# Mutating a minibinder against cyclohexanone monooxygenase

The target is cyclohexanone monooxygenase from an Acidimicrobiaceae bacterium.

Target sequence: MSLNDFWSDRPSAYLGITVPGFPNLFMMYGPSTHLNHGGSLIFHSECQMRYISRCLDELASSGATSMEPKPELYEAYHDKHQALIKQMVWSHPSITHTHFRNEAGEIHTVSPFRLVDYWAWTRDVNVDDYVLS

Starting binder: QEEFDEDGVKILTVKELAEILGGYPAFKSLVKVLKEFEEKGVEVHVFPDEEDDDLPFYEIKFDFGNASEERLKEIAEILRELYEELRRNQ

The two are predicted to dock like this:
């Protein structure tokens, strides 16, 4: 199954970087990480590259050659993302631009997260978040 | 030269992305990092966003699925060096 088939019109990624069922696939600027500010994009790329580098360090130190996120963490992260998106839209109704919405009216690409929180979440890799093999 | 994914969506080369982002000074460090990925043999897949805005949006994917343990260690060192370079230009 391709990633596009898996996502359909609801793209999602754990921390915006990894997807269950797709081991050793890592993203920058993936779902939930798009921002309206160019400077914030550079901040995100730093966080993501740092995180990916540390993921590969964990593979090297463990002797595993494959890692993918646990599905329950992927789903919980998606739920957190959607909960904040709904708060943001409710508080700022002008955020109804159609180019951010899929055919079901959902927003999956944009980050509603504070940069300081995303930085903290991506500072270290928790190996327990992953299935290593 | 031109690559497409299994759904017929064009995959940009790092050179093509660098030409697009080279018009946006804020992405200068990222462009340099992506060129170094290519020079060091790290496979990078760039997918254009479908948005109509003048500001480009791109997904950048790294797929190391078949990499040996030794190759993953090499890639980890490359990514660490490039992360430090990206950080220094902030």
């Amino acid at each position: 199954m391709s990633l596009n088939d898996f996502w359909s019109d609801r793209p999602s990624a754990y921390l915006g970087i990894t997807v269950p069922g797709f081991p050793n696939l890592f993203m920058m600027y993936g779902p939930s990480t798009h921002l309206n500010h160019g400077g914030s994009l550079i901040f995100h790329s730093e966080c993501q590259m740092r995180y990916i580098s540390r993921c590969l360090d964990e593979l090297a130190s463990s002797g595993a050659t494959s890692m993918e996120p646990k599905p329950e963490l992927y789903e919980a992260y998606h739920d957190k993302h959607q909960a904040l998106i709904k708060q943001m839209v409710w508080s700022h109704p002008s955020i109804t631009h159609t180019h951010f919405r899929n055919e079901a009216g959902e927003i999956h690409t944009v980050s509603p997260f504070r940069l300081v929180d995303y930085w903290a979440w991506t500072r270290d890799v928790n190996v327990d978040d992953y299935v290593l093999s | 030269q031109e690559e497409f994914d299994e759904d017929g969506v064009k995959i940009l080369t790092v050179k093509e992305l660098a030409e697009i982002l080279g018009g946006y000074p804020a992405f200068k460090s990222l462009v340099k990092v992506l060129k170094e990925f290519e020079e060091k043999g790290v496979e990078v897949h760039v997918f254009p966003d479908e948005e109509d805005d003048d500001l480009p949006f791109y997904e950048i994917k790294f797929d190391f699925g078949n990499a040996s343990e030794e190759r993953l260690k090499e890639i980890a060192e490359i990514l660490r060096e490039l992360y430090e370079e990206l950080r220094r230009n902030q």

Every structure and binding effect here is computed, not measured.

## 1. Binder positions 26 and 69

The starting binder is the first template, the design to beat. Its A26 grazes target I42, and its E69, in helix 3, rests on target G63. What is the net effect on binding of A to E at position 26 and E to K at position 69?

Prediction: A net gain, and this variant becomes the template. E26 still only grazes target I42, while K69 lies against target A60 and hydrogen-bonds to the backbone of target S62 and A64. Lysine can donate hydrogen bonds to a loop's exposed carbonyls, which glutamate cannot. That may explain the gain, though neither mutation is tested alone.

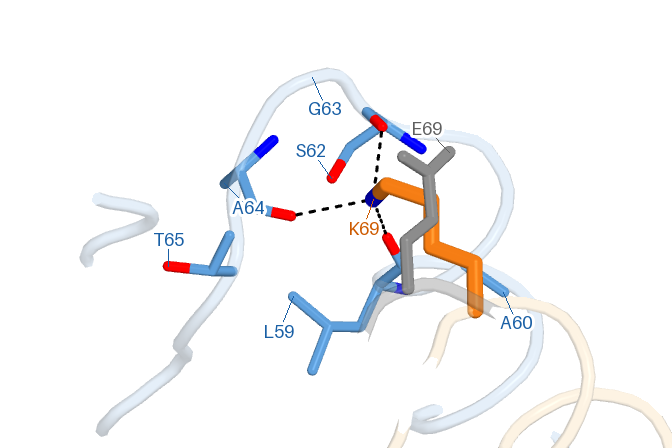
E to K at position 69, with the old side chain gray, the new one orange and target residues, including A60, S62 and A64, blue. Only one of the repeated predictions is pictured each time, with dashes for its possible hydrogen bonds; the text follows the consensus of the predictions, so the two can differ.

## 2. Binder position 27

Binder F27, in helix 2, sits against target L41 and I42. Where does a variant with F to A at position 27 stand relative to the template?

Prediction: Behind it. Alanine hardly reaches either residue, and the binder loses hydrogen bonds to target H34 and H99. This hydrophobic patch probably needs a large side chain to cover it.

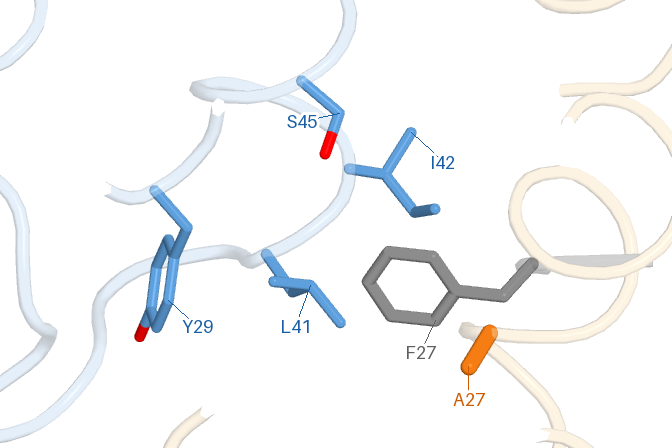
F to A at position 27, beside target L41 and I42.

## 3. Binder positions 49, 62 and 76

Binder D49 hydrogen-bonds to target H34, F62 contacts target F26, M28 and I52, and A76 meets target S53. Does binding improve with D to S at position 49, F to Y at position 62 and A to D at position 76?

Prediction: No, it worsens. S49 loses the hydrogen bond, and Y62 keeps its backbone pairing with target F26 but packs only against M28. D76 hydrogen-bonds to target S53 yet sits near target D57. Charge repulsion, lost contacts and a hydroxyl in nonpolar surroundings could each contribute.

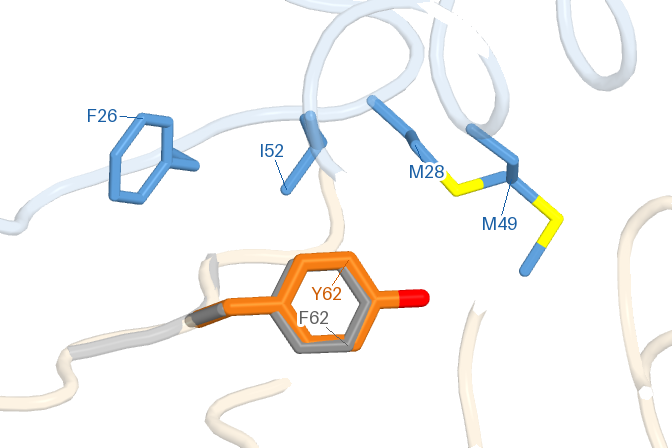
F to Y at position 62, among target F26, M28, M49 and I52.

## 4. Binder position 59

Binder E59, in strand 2, brushes target W7 and the stretch from M28 to P31. Should a variant with E to Y at position 59 bind worse than the template?

Prediction: No, about the same, so the template stays. Tyrosine settles against target W7 and M27, but contacts with target I42, H34 and H99 are lost elsewhere, perhaps cancelling the benefit.

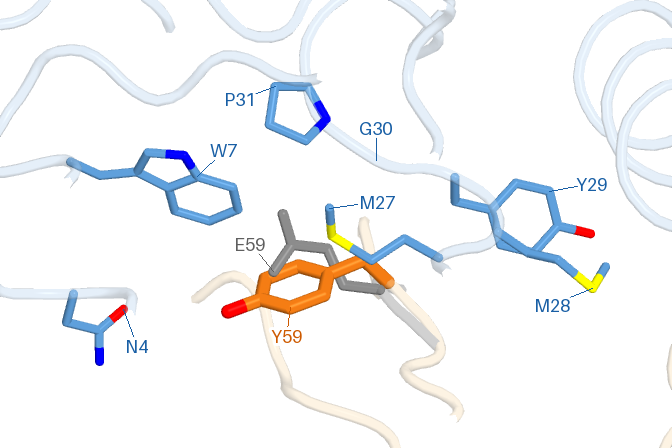
E to Y at position 59, near target W7 and M27.

## 5. Binder positions 30, 59 and 83

Binder L30 and E59 both lightly touch target M28 and Y29, while Y83 lies across target E46, M49 and R50. What is the net effect of L to M at position 30, E to A at position 59 and Y to D at position 83?

Prediction: A net loss in binding. All the new side chains make only glancing contact, and the binder's hydrogen bonds to target N4 disappear. Aspartate may be unwelcome near target E46, but its share of the loss cannot be separated.

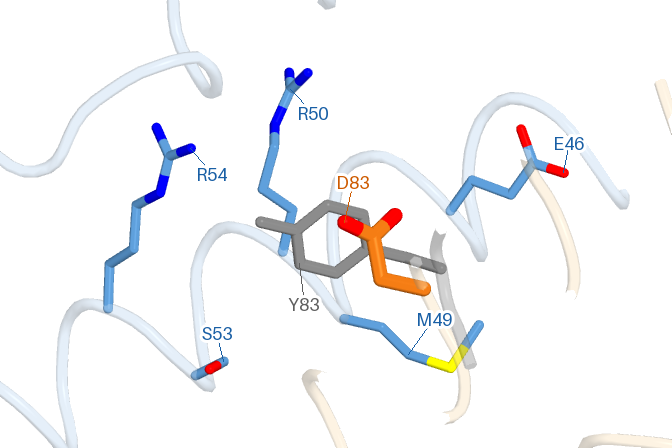
Y to D at position 83, facing target E46, M49 and R50.

## 6. Binder positions 57, 58 and 59

Binder F57 leans on target H34 and L35, while Y58 and E59 skim target M28 and Y29. Where does a variant with F to L at position 57, Y to E at position 58 and E to R at position 59 stand?

Prediction: Ahead of the template, which it replaces. L57 now nestles against target Y29 and L41, the backbone of E58 hydrogen-bonds to target H34, and R59 lies against target W7. Binder L55 also reaches target Y29. A better-seated loop and arginine's attraction to aromatic rings are plausible reasons, but the credit belongs to the whole set.

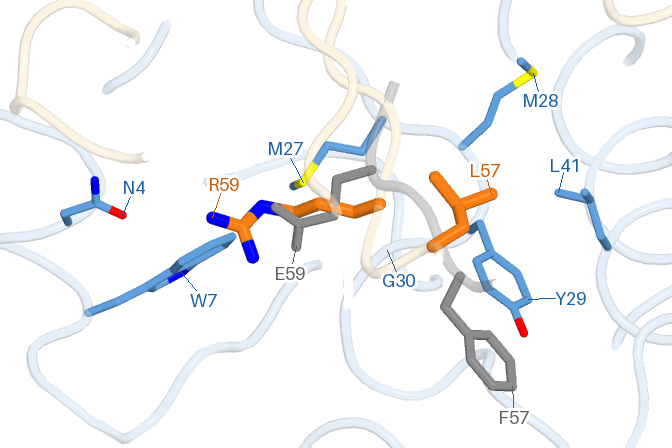
E to R at position 59 and F to L at position 57, with target W7, Y29 and L41.

## 7. Binder position 62

Binder F62, in strand 2, pairs backbone to backbone with target F26 and presses against target M28. Does binding improve with F to Y at position 62 alone?

Prediction: No, it is far worse. Tyrosine keeps the same contacts, so they do not explain the drop. One possibility is the cost of burying a hydroxyl that has no hydrogen-bond partner.

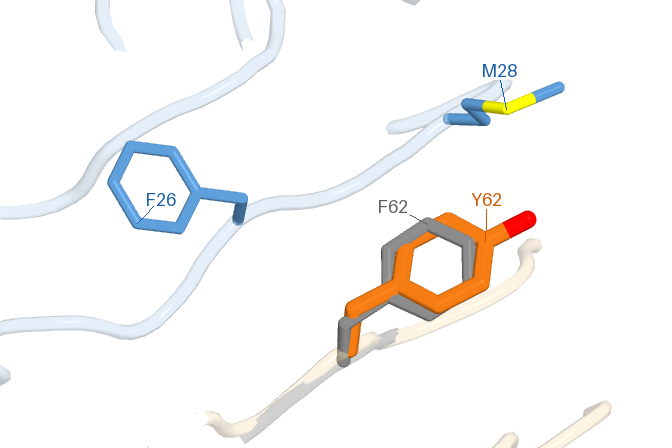
F to Y at position 62, beside target F26 and M28.

## 8. Binder position 79

Binder L79, in helix 3, contacts I52 and S53 on a target helix. Should a variant with L to F at position 79 bind worse than the template?

Prediction: No, it should bind better, and it becomes the template. F79 keeps those contacts and extends to target L56, from which binder I75 eases away. Elsewhere, binder L30 gains packing with target S45, and D49 a hydrogen bond to target H99. The larger ring probably covers the helix's hydrophobic face more fully.

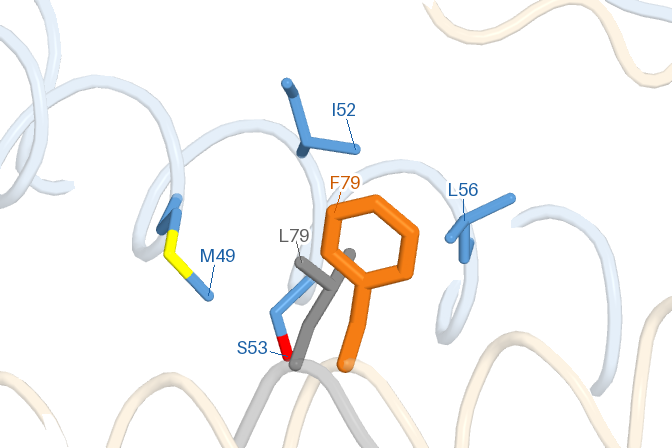
L to F at position 79, against target I52, S53 and L56.

## 9. Binder positions 21 and 60

Binder L21, in helix 1, has no lasting target contact. I60, in strand 2, engages target M28 through both backbone and side chain. What is the net effect of L to F at position 21 and I to V at position 60?

Prediction: A net loss in binding. F21 stays off the interface, while V60 keeps the backbone pairing but shifts its packing to target Y29. The shorter valine may fit less snugly, or F21 may disturb the binder's fold.

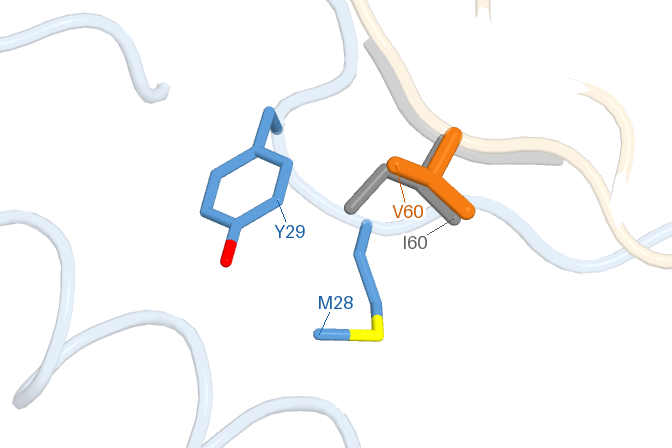
I to V at position 60, beside target M28 and Y29.

## 10. Binder position 83

Binder Y83 rests on target M49 and R50. Where does a variant with Y to A at position 83 stand?

Prediction: Level with the template, which is retained. Alanine still contacts target M49, though it no longer packs against R50. The ring seems dispensable here, which suggests that variant 5 suffers from something other than its removal.

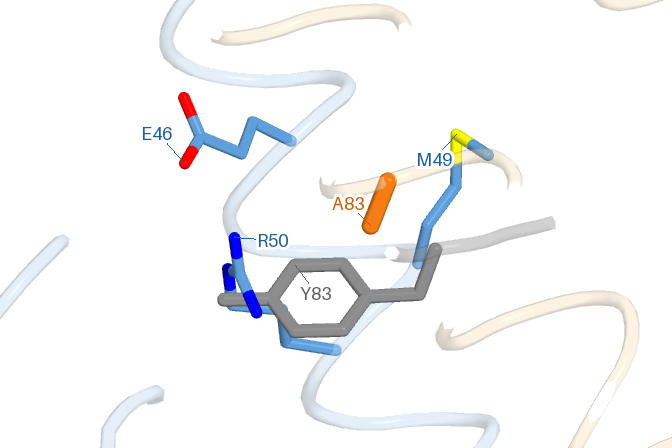
Y to A at position 83, facing target E46, M49 and R50.

## 11. Binder positions 30, 60 and 86

Binder L30 contacts target L41, I42 and S45, I60 meets target M28, and L86 touches target S45 and E46. Does binding improve with L to I at position 30, I to V at position 60 and L to M at position 86?

Prediction: No, it worsens. I30 and V60 both move their packing to target Y29, while M86 adds target M49. Binder F27 also slips off target I42, so poorer coverage of that hydrophobic patch is a plausible cause.

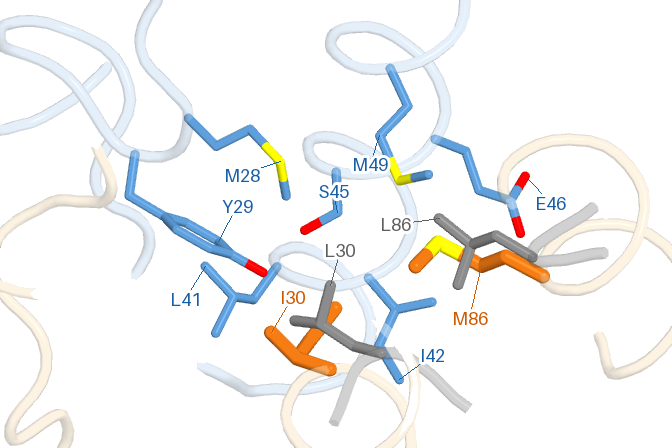
L to I at position 30 and L to M at position 86, with target Y29, L41, I42, S45 and M49.

## 12. Binder position 28

Binder K28, in helix 2, makes no consistent contact with the target. Should a variant with K to R at position 28 bind worse?

Prediction: No, about the same, and the template stays. Arginine keeps the positive charge and likewise finds no partner on the target, so the interface probably sees little difference.

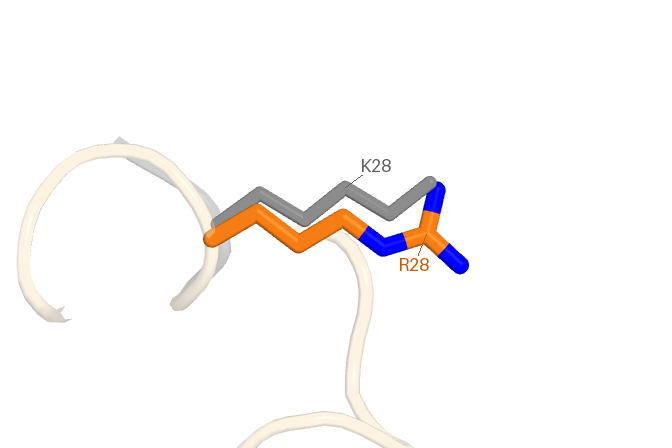
K to R at position 28, with no target residue near enough to draw.

## 13. Binder position 61

Binder K61, in strand 2, lies along target L25 and M27. What is the net effect of K to F at position 61?

Prediction: A net loss in binding. Phenylalanine keeps those contacts and adds target L3 and W7, while binder D49 loses its hydrogen bond to target H99. The local contacts do not account for the loss. Lysine may fit better because it is flexible and can leave its charged tip in water.

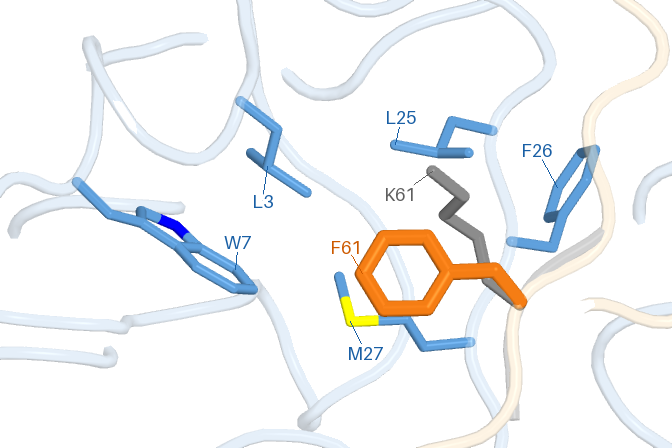
K to F at position 61, among target L3, W7, L25 and M27.

## 14. Binder positions 60, 61 and 86

Binder I60 touches target M28, K61 target L25 and M27, and L86 target S45 and E46. Where does a variant with I to V at position 60, K to F at position 61 and L to M at position 86 stand?

Prediction: Behind the template. The new residues keep those partners and F61 adds target L3, but helix 2 loses packing with target I42 and S45. Since F61 is unfavorable alone, it may be enough to explain this result.

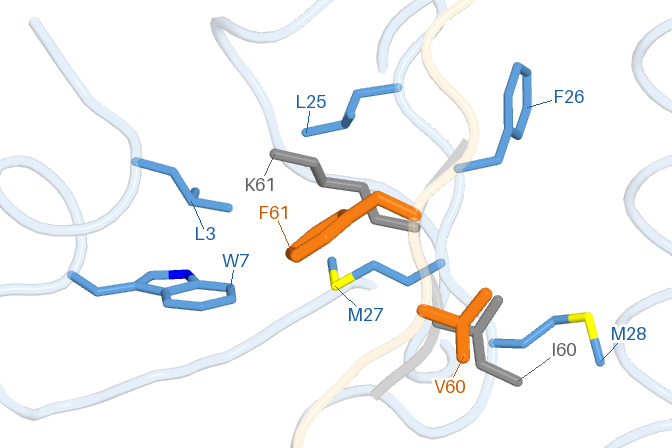
K to F at position 61 and I to V at position 60, with target L3, L25, M27 and M28.

## 15. Binder positions 60, 75 and 83

Binder I60 pairs with target M28, I75 grazes target L56, and Y83 contacts target M49 and R50. Does binding improve with I to F at position 60, I to P at position 75 and Y to F at position 83?

Prediction: No, it is far worse. The variant cannot be placed reliably on the target, so its contacts are unknown. Proline lacks a backbone NH and may break helix 3, and a ring at position 60 may crowd the paired strands.

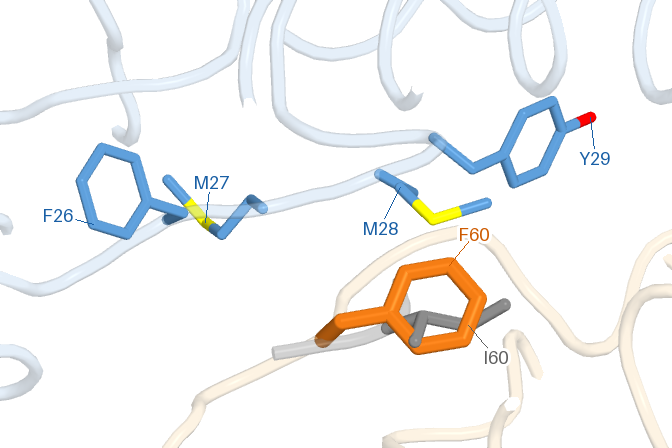
I to F at position 60, with the variant overlaid on the template's pose near target F26 to Y29.

## 16. Binder position 4

Binder F4 sits in a loop without stable target contact. Should a variant with F to Y at position 4 bind worse?

Prediction: No, about the same, so the template is kept. Y4 also stays clear of the target. The hydroxyl that is so costly at position 62 seems harmless away from the interface.

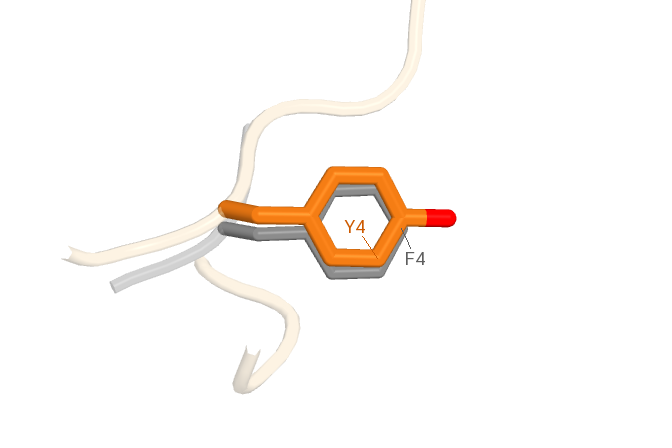
F to Y at position 4, with no target residue within drawing range.

## 17. Binder positions 62, 64 and 72

Binder F62 and F64 form backbone hydrogen bonds with target F26 and N24, respectively, and together cover target F26, M28 and L56. Binder L72 meets target L59 and T65. What is the net effect of F to M at position 62, F to E at position 64 and L to Y at position 72?

Prediction: A large net loss in binding, with no trustworthy model of the complex. Placing glutamate against hydrophobic F26 and L56 of the target is a likely problem, though any of the mutations could contribute.

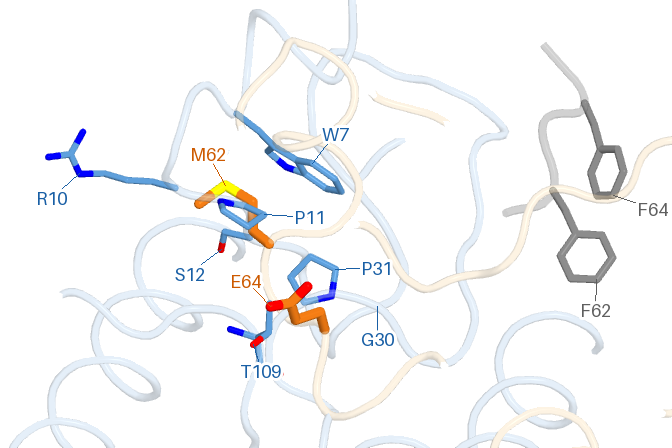
F to M at position 62 and F to E at position 64, with the variant overlaid on the template's pose and target W7, R10, P11 and P31 among those drawn.

## What this target wants from a binder

The best design is variant 8, predicted to bind far better than the start, with a confidently modelled interface. It carries the new residues E26, L57, E58, R59, K69 and F79.

Final binder: QEEFDEDGVKILTVKELAEILGGYPEFKSLVKVLKEFEEKGVEVHVFPDEEDDDLPLERIKFDFGNASKERLKEIAEIFRELYEELRRNQ

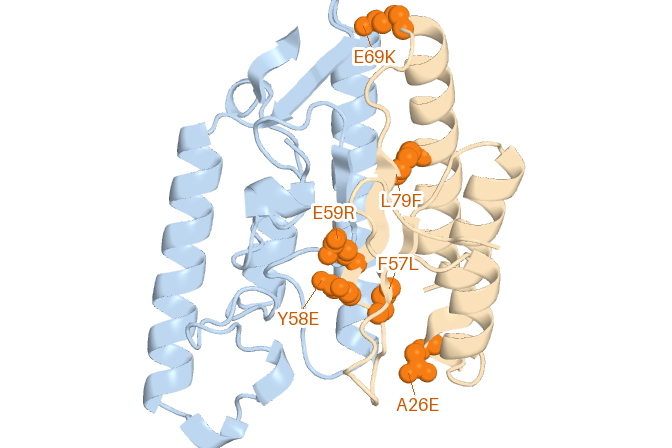
The final complex, with the target pale blue, the binder pale orange and side chains that differ from the start as orange spheres.

The predictions favor a binder whose I60, F62 and F64 pair with the backbone of target M28, F26 and N24 while covering nearby hydrophobic side chains. They prefer phenylalanine to tyrosine at position 62, and lysine to phenylalanine at 61. Just before this stretch, L57, E58 and R59 are favored as a group, engaging target Y29, L41, H34 and W7.

On helix 2, they favor bulky nonpolar residues, F27 and probably L30, over target L41 and I42. On helix 3, they favor F79 against target I52 and L56, the only gain traced to a single mutation. K69, which hydrogen-bonds to the target backbone around S62, probably helps, and R80 retains an untested salt bridge to target D57. Binder positions 4 and 28 accept conservative changes, and 83 accepts alanine.

The predictions argue against shrinking binder F27, adding a hydroxyl at 62 or placing phenylalanine at 61. Less directly, the combined mutations warn against replacing I60, putting proline in helix 3, and putting acidic residues at binder positions 64, 76 or 83.